The starting design is a nanobody set against a DUF3501 domain-containing protein from Pseudomonadota. All structures and binding outcomes here are predictions from a computer model, not measurements.

Target: MPKDRRSITRDDIMDLADYELIRKDKRQESILAKKYSRLAIGPHAMITFESWDSMWLQIQEMLRIEKGGDEQLADELAAYNPMVPNGSELTATLMFEIENPERRDAFLRTIGGVESHIFLTIGNVRIAARPEQDVERTSASGKASAVHFLHFAMDDAALAAWHDAGNVAMVQITHPAYGHAALIGPETRNYLTRACL

Starting design: QVQLVESGGGLVQAGGSLRLSCAASGRTYSIYSMAWFRRAPGKEREFVAAIRMIGGSTYYTDSVKGRFTISRDHAKNTVSLQMNSLRPEDTAVYYCAALSLLGYSDEDDVSWGQGTRVTVSA

Predicted structure:
Amino acid sequence: MPKDRRSITRDDIMDLADYELIRKDKRQESILAKKYSRLAIGPHAMITFESWDSMWLQIQEMLRIEKGGDEQLADELAAYNPMVPNGSELTATLMFEIENPERRDAFLRTIGGVESHIFLTIGNVRIAARPEQDVERTSASGKASAVHFLHFAMDDAALAAWHDAGNVAMVQITHPAYGHAALIGPETRNYLTRACL
Amino acid sequence: QVQLVESGGGLVQAGGSLRLSCAASGRTYSIYSMAWFRRAPGKEREFVAAIRMIGGSTYYTDSVKGRFTISRDHAKNTVSLQMNSLRPEDTAVYYCAALSLLGYSDEDDVSWGQGTRVTVSA
Repeated sequence: MPKDRRSITRDDIMDLADYELIRKDKRQESILAKKYSRLAIGPHAMITFESWDSMWLQIQEMLRIEKGGDEQLADELAAYNPMVPNGSELTATLMFEIENPERRDAFLRTIGGVESHIFLTIGNVRIAARPEQDVERTSASGKASAVHFLHFAMDDAALAAWHDAGNVAMVQITHPAYGHAALIGPETRNYLTRACL
Repeated sequence: QVQLVESGGGLVQAGGSLRLSCAASGRTYSIYSMAWFRRAPGKEREFVAAIRMIGGSTYYTDSVKGRFTISRDHAKNTVSLQMNSLRPEDTAVYYCAALSLLGYSDEDDVSWGQGTRVTVSA
């Protein structure tokens, strides 16, 4: 990943009129990229790996809708830049996608603490997810959040393992009430190497 | 899709207060921000206030700063707009909007309520 794509700056943000001209194409690009950036982990969890492009698009869409001007822009940059991969990590948004709100609430109450049971595994290397600061995880009542913002930090050994095609890569959730894994196939792995590492 | 139901509109004298509420249902796990817009008679819909569901940042149009306060009940997926020191020019239909994380299709990621009417008499 190019070094100039490790953060998003004010200069990267288009004014609203210019963004409108390219918005349709940018949203279509995002949809196509999600074929490679998303994994289902069991019946309820969907993980989406984030990139400079995905965070840029999120910022542009928030500014388009909320129209908060320069104050909002500063807040968006501060909120989303931590989720821009820094070249030695994968970042992701994990959602528990249960549409029925009563069933979702009941389920989330069974998986309290799930944020400490999420791993990226690459051969024999196991990387615990680190949740974003200031994001609600498990409440005092024991109910997990439906949305988690995660970092999988990769030291040199993890990066070497990632680049060895003989190693199997996967995302695992190991909570007693939700134990599932998803393989990271070669197309997704190639995409993540280009977009995030 | 997210469904939104507004409540709390009505008739009030200038200088008075009203509290609007917006309840979200459906795919609420994806809601990133909630906002209020308004449409005065004969005018275009305009932004009023927004709140980020994560982190709680708030944004206001200039004409309501210091008079309106947006707040949320994170556990119930509801957003409220406390409107104080109301003026006749605040008369409008107020719409709740929910902004969801980007989806997998070209569909709009903004859901709208049906609106609740606020009338401020002189």

Numbering runs sequentially along each chain, without an antibody scheme. The binder's CDR1 loop lies against target Met95, Glu97 and Arg104, while binder Arg52 in CDR2 forms salt bridges with target Glu66 and Glu76. CDR3 covers the target's helical surface from Leu57 to Glu66 and reaches its Arg23, Arg27 and Arg38. Each design modifies the template, meaning the best design so far, and all replacements are in the binder.

What happens when CDR3 Leu102 changes to Glu?

Result: The design ranks lower. Glutamate forms a salt bridge with target Arg38 but gives up packing against target Leu57 and Glu61 and a backbone hydrogen bond to target Lys34. The charge pair apparently cannot make up for leucine's fit against the helix.

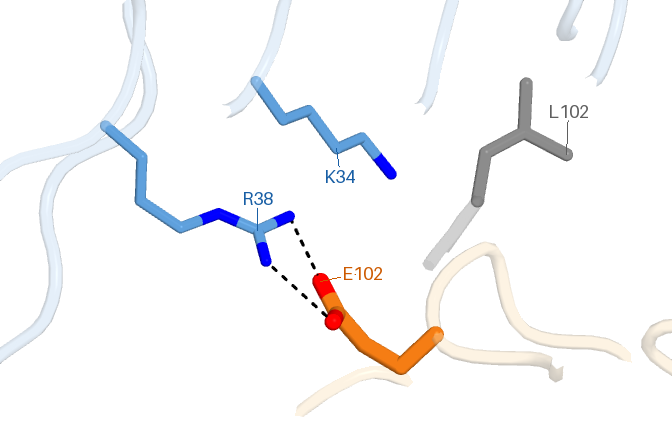
Leu102 to Glu near target Lys34 and Arg38, with the old binder overlaid on the new pose, the old side chain gray, the new one orange and target residues blue. Only one of the repeated predictions is pictured each time, with dashes for its possible hydrogen bonds; the description keeps to bonds found in a majority of the models.

How does Tyr29 to Ile in CDR1 fare alongside Tyr104 to Trp in CDR3?

Result: The pair brings a predicted loss. Tyr29 rests on target Met95, Glu97 and Arg104, whereas isoleucine finds no steady partner, and binder Arg27 loses target Glu99. Position 104 trades target Arg38 for a broad patch including Met46, Thr93 and Met95, so the damage may lie in CDR1.

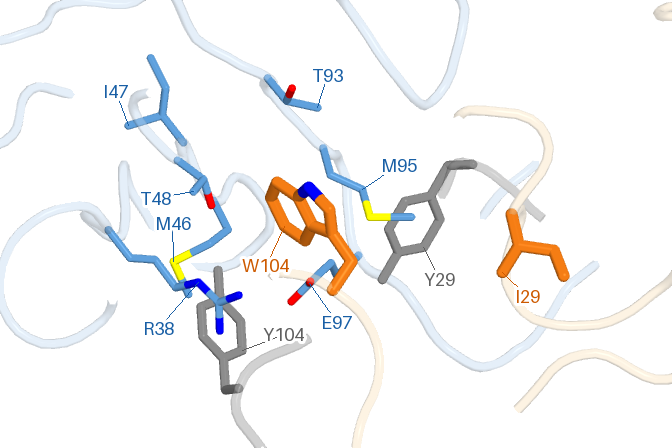
Tyr104 to Trp and Tyr29 to Ile, overlaid on the new pose, with target Arg38, Met46, Met95 and Glu97.

What about Tyr29 to Trp?

Result: The ranking is about level, and the template stays. Tryptophan keeps tyrosine's partners and adds target Ile98 and Glu99. A larger ring seems tolerated, though its extra contacts bring no clear advantage.

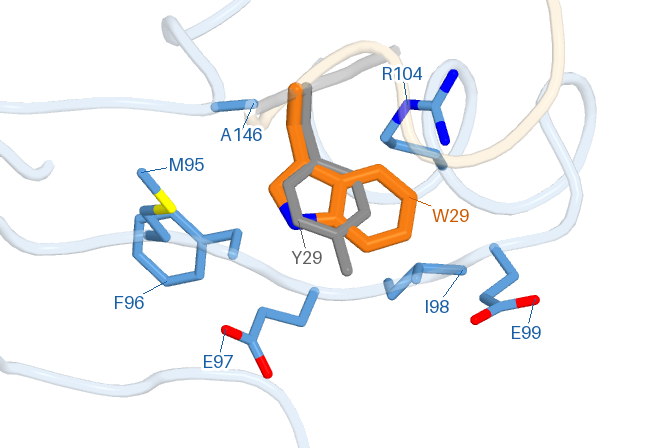
Tyr29 to Trp beside target Met95, Glu97, Ile98, Glu99 and Arg104.

Does Asp108 to Gln in CDR3 change the ranking?

Result: It hardly moves, so Asp108 stays. Neutral glutamine loses the salt bridge to target Arg23 and makes no lasting contact, suggesting that this bridge contributes little.

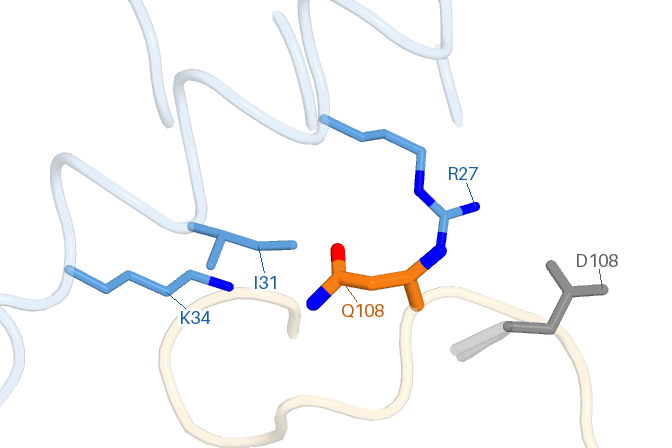
Asp108 to Gln, overlaid on the new pose, with target Arg27, Ile31 and Lys34.

What follows from Arg27 to Ile with Ser33 to Thr, both in CDR1?

Result: This design ranks lower. In the template, binder Arg27 pairs with target Glu99, and binder Ser33 hydrogen-bonds to target Glu66. The new design cannot be placed reliably, so its contacts offer no explanation and neither replacement can be singled out.

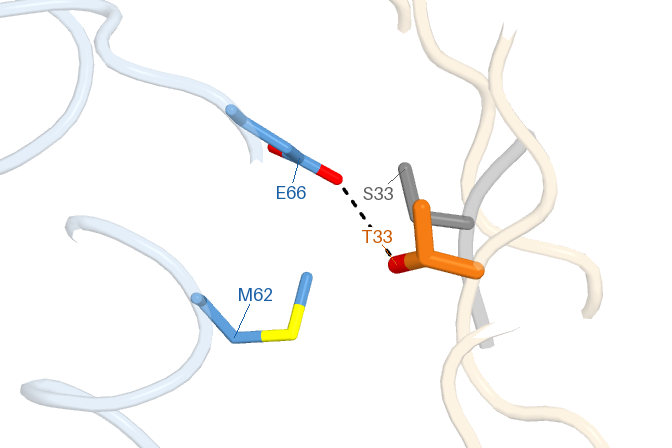
Ser33 to Thr near target Met62 and Glu66.

How does Tyr29 to Ile fare alone?

Result: It gives a predicted loss. The pose is uncertain, but a short, branched side chain plausibly cannot span target Met95, Glu97 and Arg104 as a flat ring does.

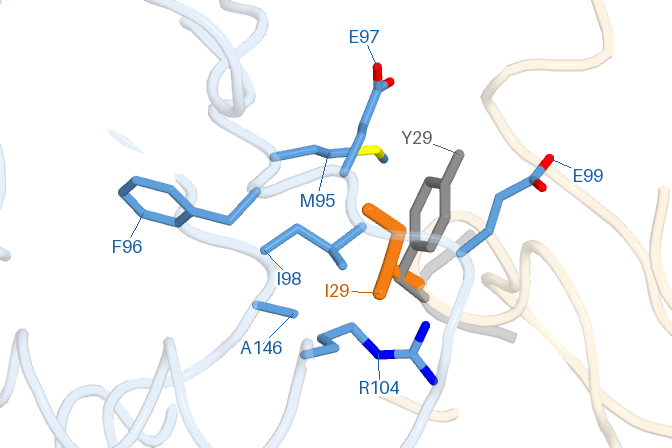
Tyr29 to Ile with target Met95, Glu97 and Arg104.

What does Asp109 to Phe do in CDR3?

Result: The predicted gain is large, and this design becomes the template. Aspartate's salt bridge to target Arg27 gives way to ring packing against target Arg27 and Glu61, and binder Asp108 loses its bridge too. Charged side chains have hydrocarbon stems, and these may suit an aromatic neighbour better than another charge.

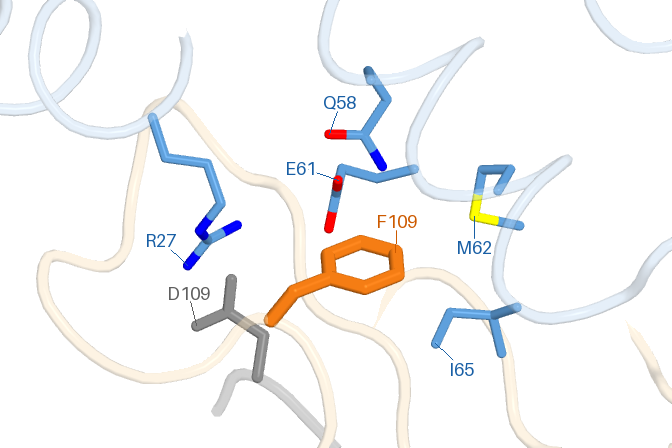
Asp109 to Phe among target Arg27, Gln58, Glu61 and Ile65.

Where does Tyr29 to Arg rank?

Result: It ranks far lower. Tyrosine in this template lies along target Met95, Glu97, Ile98, Glu99 and Arg104, while the arginine design has no dependable pose. Despite the nearby glutamates, a flexible positive side chain seems a poor substitute for the ring.

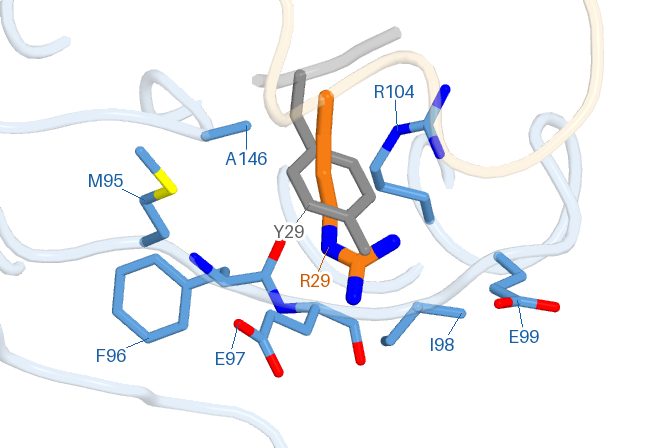
Tyr29 to Arg with target Met95, Glu97, Glu99 and Arg104.

What comes of Ser100 to Leu with Leu101 to Trp in CDR3?

Result: The design ranks higher, and both replacements enter the template. Ser100 only grazes target Gln58, whereas Leu100 hydrogen-bonds to it through the backbone. Trp101 keeps target Met95 and Phe149 and adds Tyr80, and binder Tyr104 gains hydrogen bonds to target Thr48 and Thr93. The indole may fill this largely hydrophobic patch better, though neither replacement is tested alone.

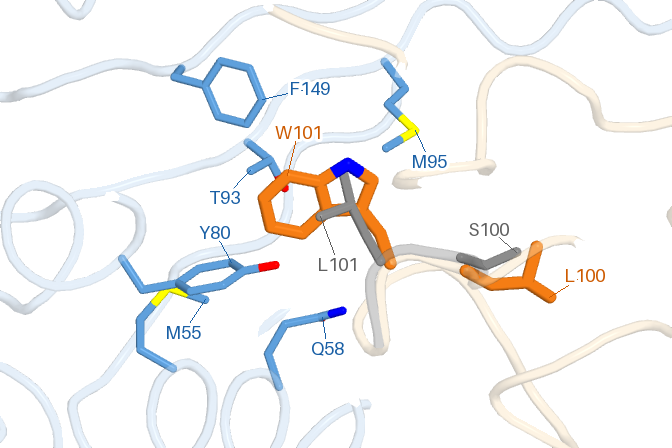
Leu101 to Trp and Ser100 to Leu with target Gln58, Tyr80, Met95 and Phe149.

And Tyr59 to Asn in CDR2, together with Trp101 to Thr?

Result: A large predicted loss follows. Position 59 exchanges packing on target Asp75 for a hydrogen bond to target Glu66. Thr101 retains target Met95 but loses Tyr80 and Phe149. Reduced aromatic packing is a likely cause, with each replacement's share unknown.

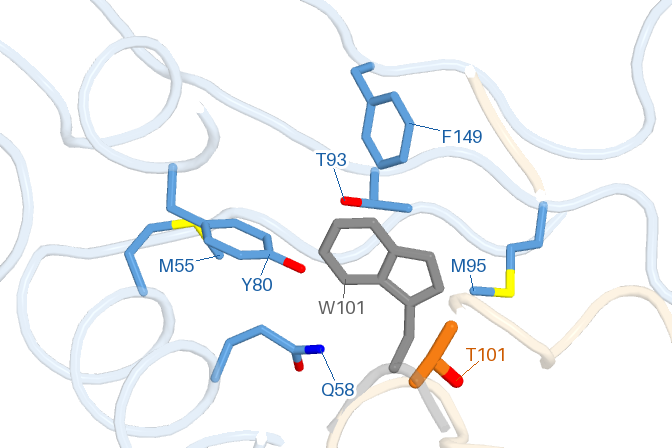
Trp101 to Thr with target Tyr80, Met95 and Phe149.

How do Tyr32 to Phe in CDR1 and Phe109 to His fare together?

Result: They rank lower. Lacking the hydroxyl, Phe32 loses the hydrogen bond to target Tyr80 and rests on target Gln58 and Met62. His109 still touches target Glu61, but with a smaller, more polar ring. Either change could be responsible.

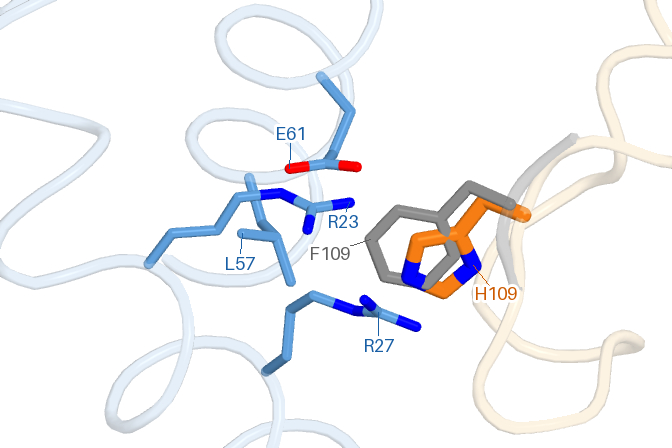
Phe109 to His near target Arg23, Arg27, Leu57 and Glu61.

What is the effect of Tyr29 to Phe?

Result: It is a predicted loss. The ring keeps target Glu97 but leaves Met95 and Arg104 for Ile98 and Glu99, and binder Tyr104 loses its hydrogen bond to target Thr93. Since tryptophan is tolerated, a polar group or extra reach may help seat the ring.

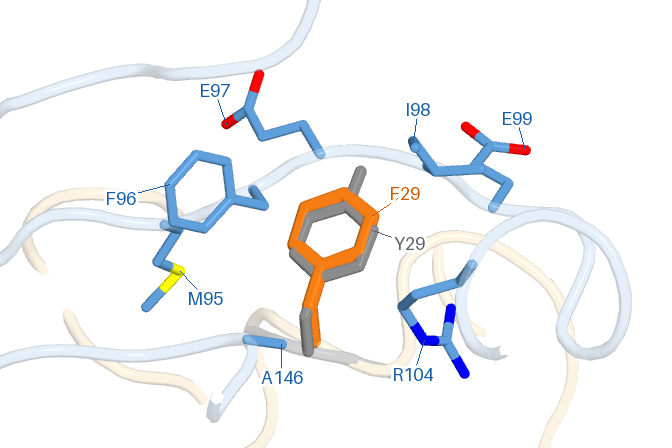
Tyr29 to Phe beside target Met95, Glu97, Ile98 and Glu99.

What does a charge reversal, Glu107 to Arg, do in CDR3?

Result: The ranking is essentially unchanged, and Glu107 stays. Both residues hydrogen-bond to target Arg27 through their backbone, which may explain why the side chain matters little.

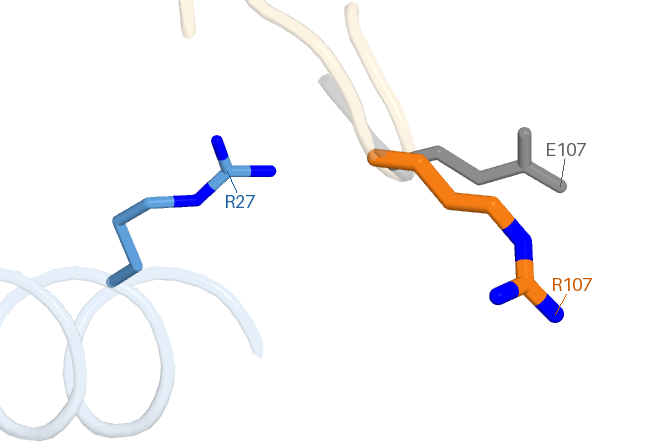
Glu107 to Arg beside target Arg27.

What if Tyr29 to Phe accompanies Leu100 to Asp?

Result: The combination ranks lower. Phe29 again loses target Met95, and Asp100 only brushes target Gln58, without the backbone hydrogen bond. Binder Trp101 gains target Glu50 and Met55, but binder Tyr104 loses target Met46. Because Phe29 alone ranks lower, aspartate's part is unclear.

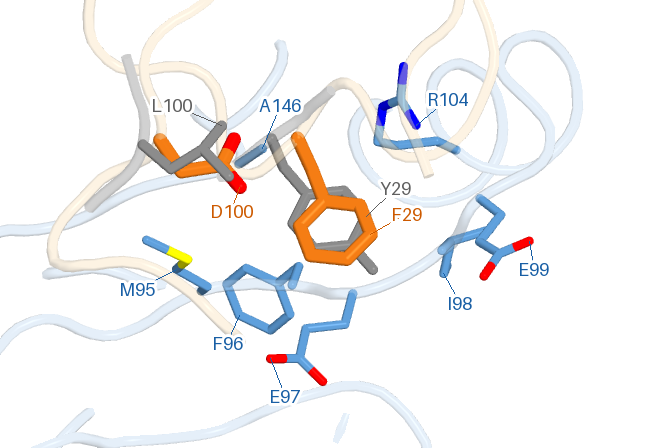
Tyr29 to Phe and Leu100 to Asp, with target Met95, Glu97, Glu99 and Arg104.

How does Tyr32 to Val fare?

Result: It brings a predicted gain and joins the template. Valine keeps target Met62 while giving up packing and hydrogen bonding with target Tyr80. Nearby, binder Ser30 gains target Met95 and binder Ser33 hydrogen-bonds to target Glu66, although binder Tyr59, Leu99 and Leu100 lose contacts. A smaller side chain may let CDR1 settle closer.

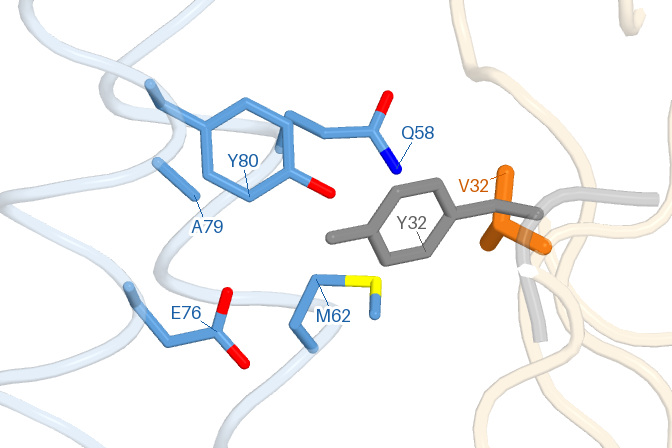
Tyr32 to Val among target Gln58, Met62, Glu76 and Tyr80.

The best design overall carries Tyr32 to Val, Ser100 to Leu, Leu101 to Trp and Asp109 to Phe. It ranks far higher than the start, and its interface is predicted with confidence.

Final design: QVQLVESGGGLVQAGGSLRLSCAASGRTYSIVSMAWFRRAPGKEREFVAAIRMIGGSTYYTDSVKGRFTISRDHAKNTVSLQMNSLRPEDTAVYYCAALLWLGYSDEDFVSWGQGTRVTVSA

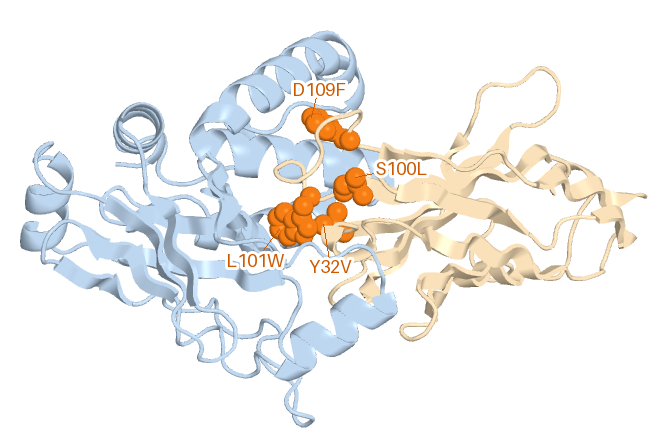
The final complex, with the target pale blue, the binder pale orange and side chains that differ from the start as orange spheres.

Against this target, the predictions favor well-placed aromatic rings: tyrosine or tryptophan at binder position 29 against target Met95, Glu97 and Arg104; tryptophan at 101, alongside Leu100, against target Tyr80, Met95 and Phe149; and phenylalanine at 109 against target Arg27 and Glu61. They also favor compact valine at 32 on target Met62 and leucine at 102 on target Leu57. Around this packing, binder Arg52 pairs with target Glu66 and Glu76, and binder Tyr104 hydrogen-bonds to the target's strands.

Binder positions 107 and 108 tolerate the replacements tried. The predictions argue against isoleucine, arginine or phenylalanine at 29, against shrinking 59 and 101 together, and against acidic residues at 102 or 109, even where they form a salt bridge.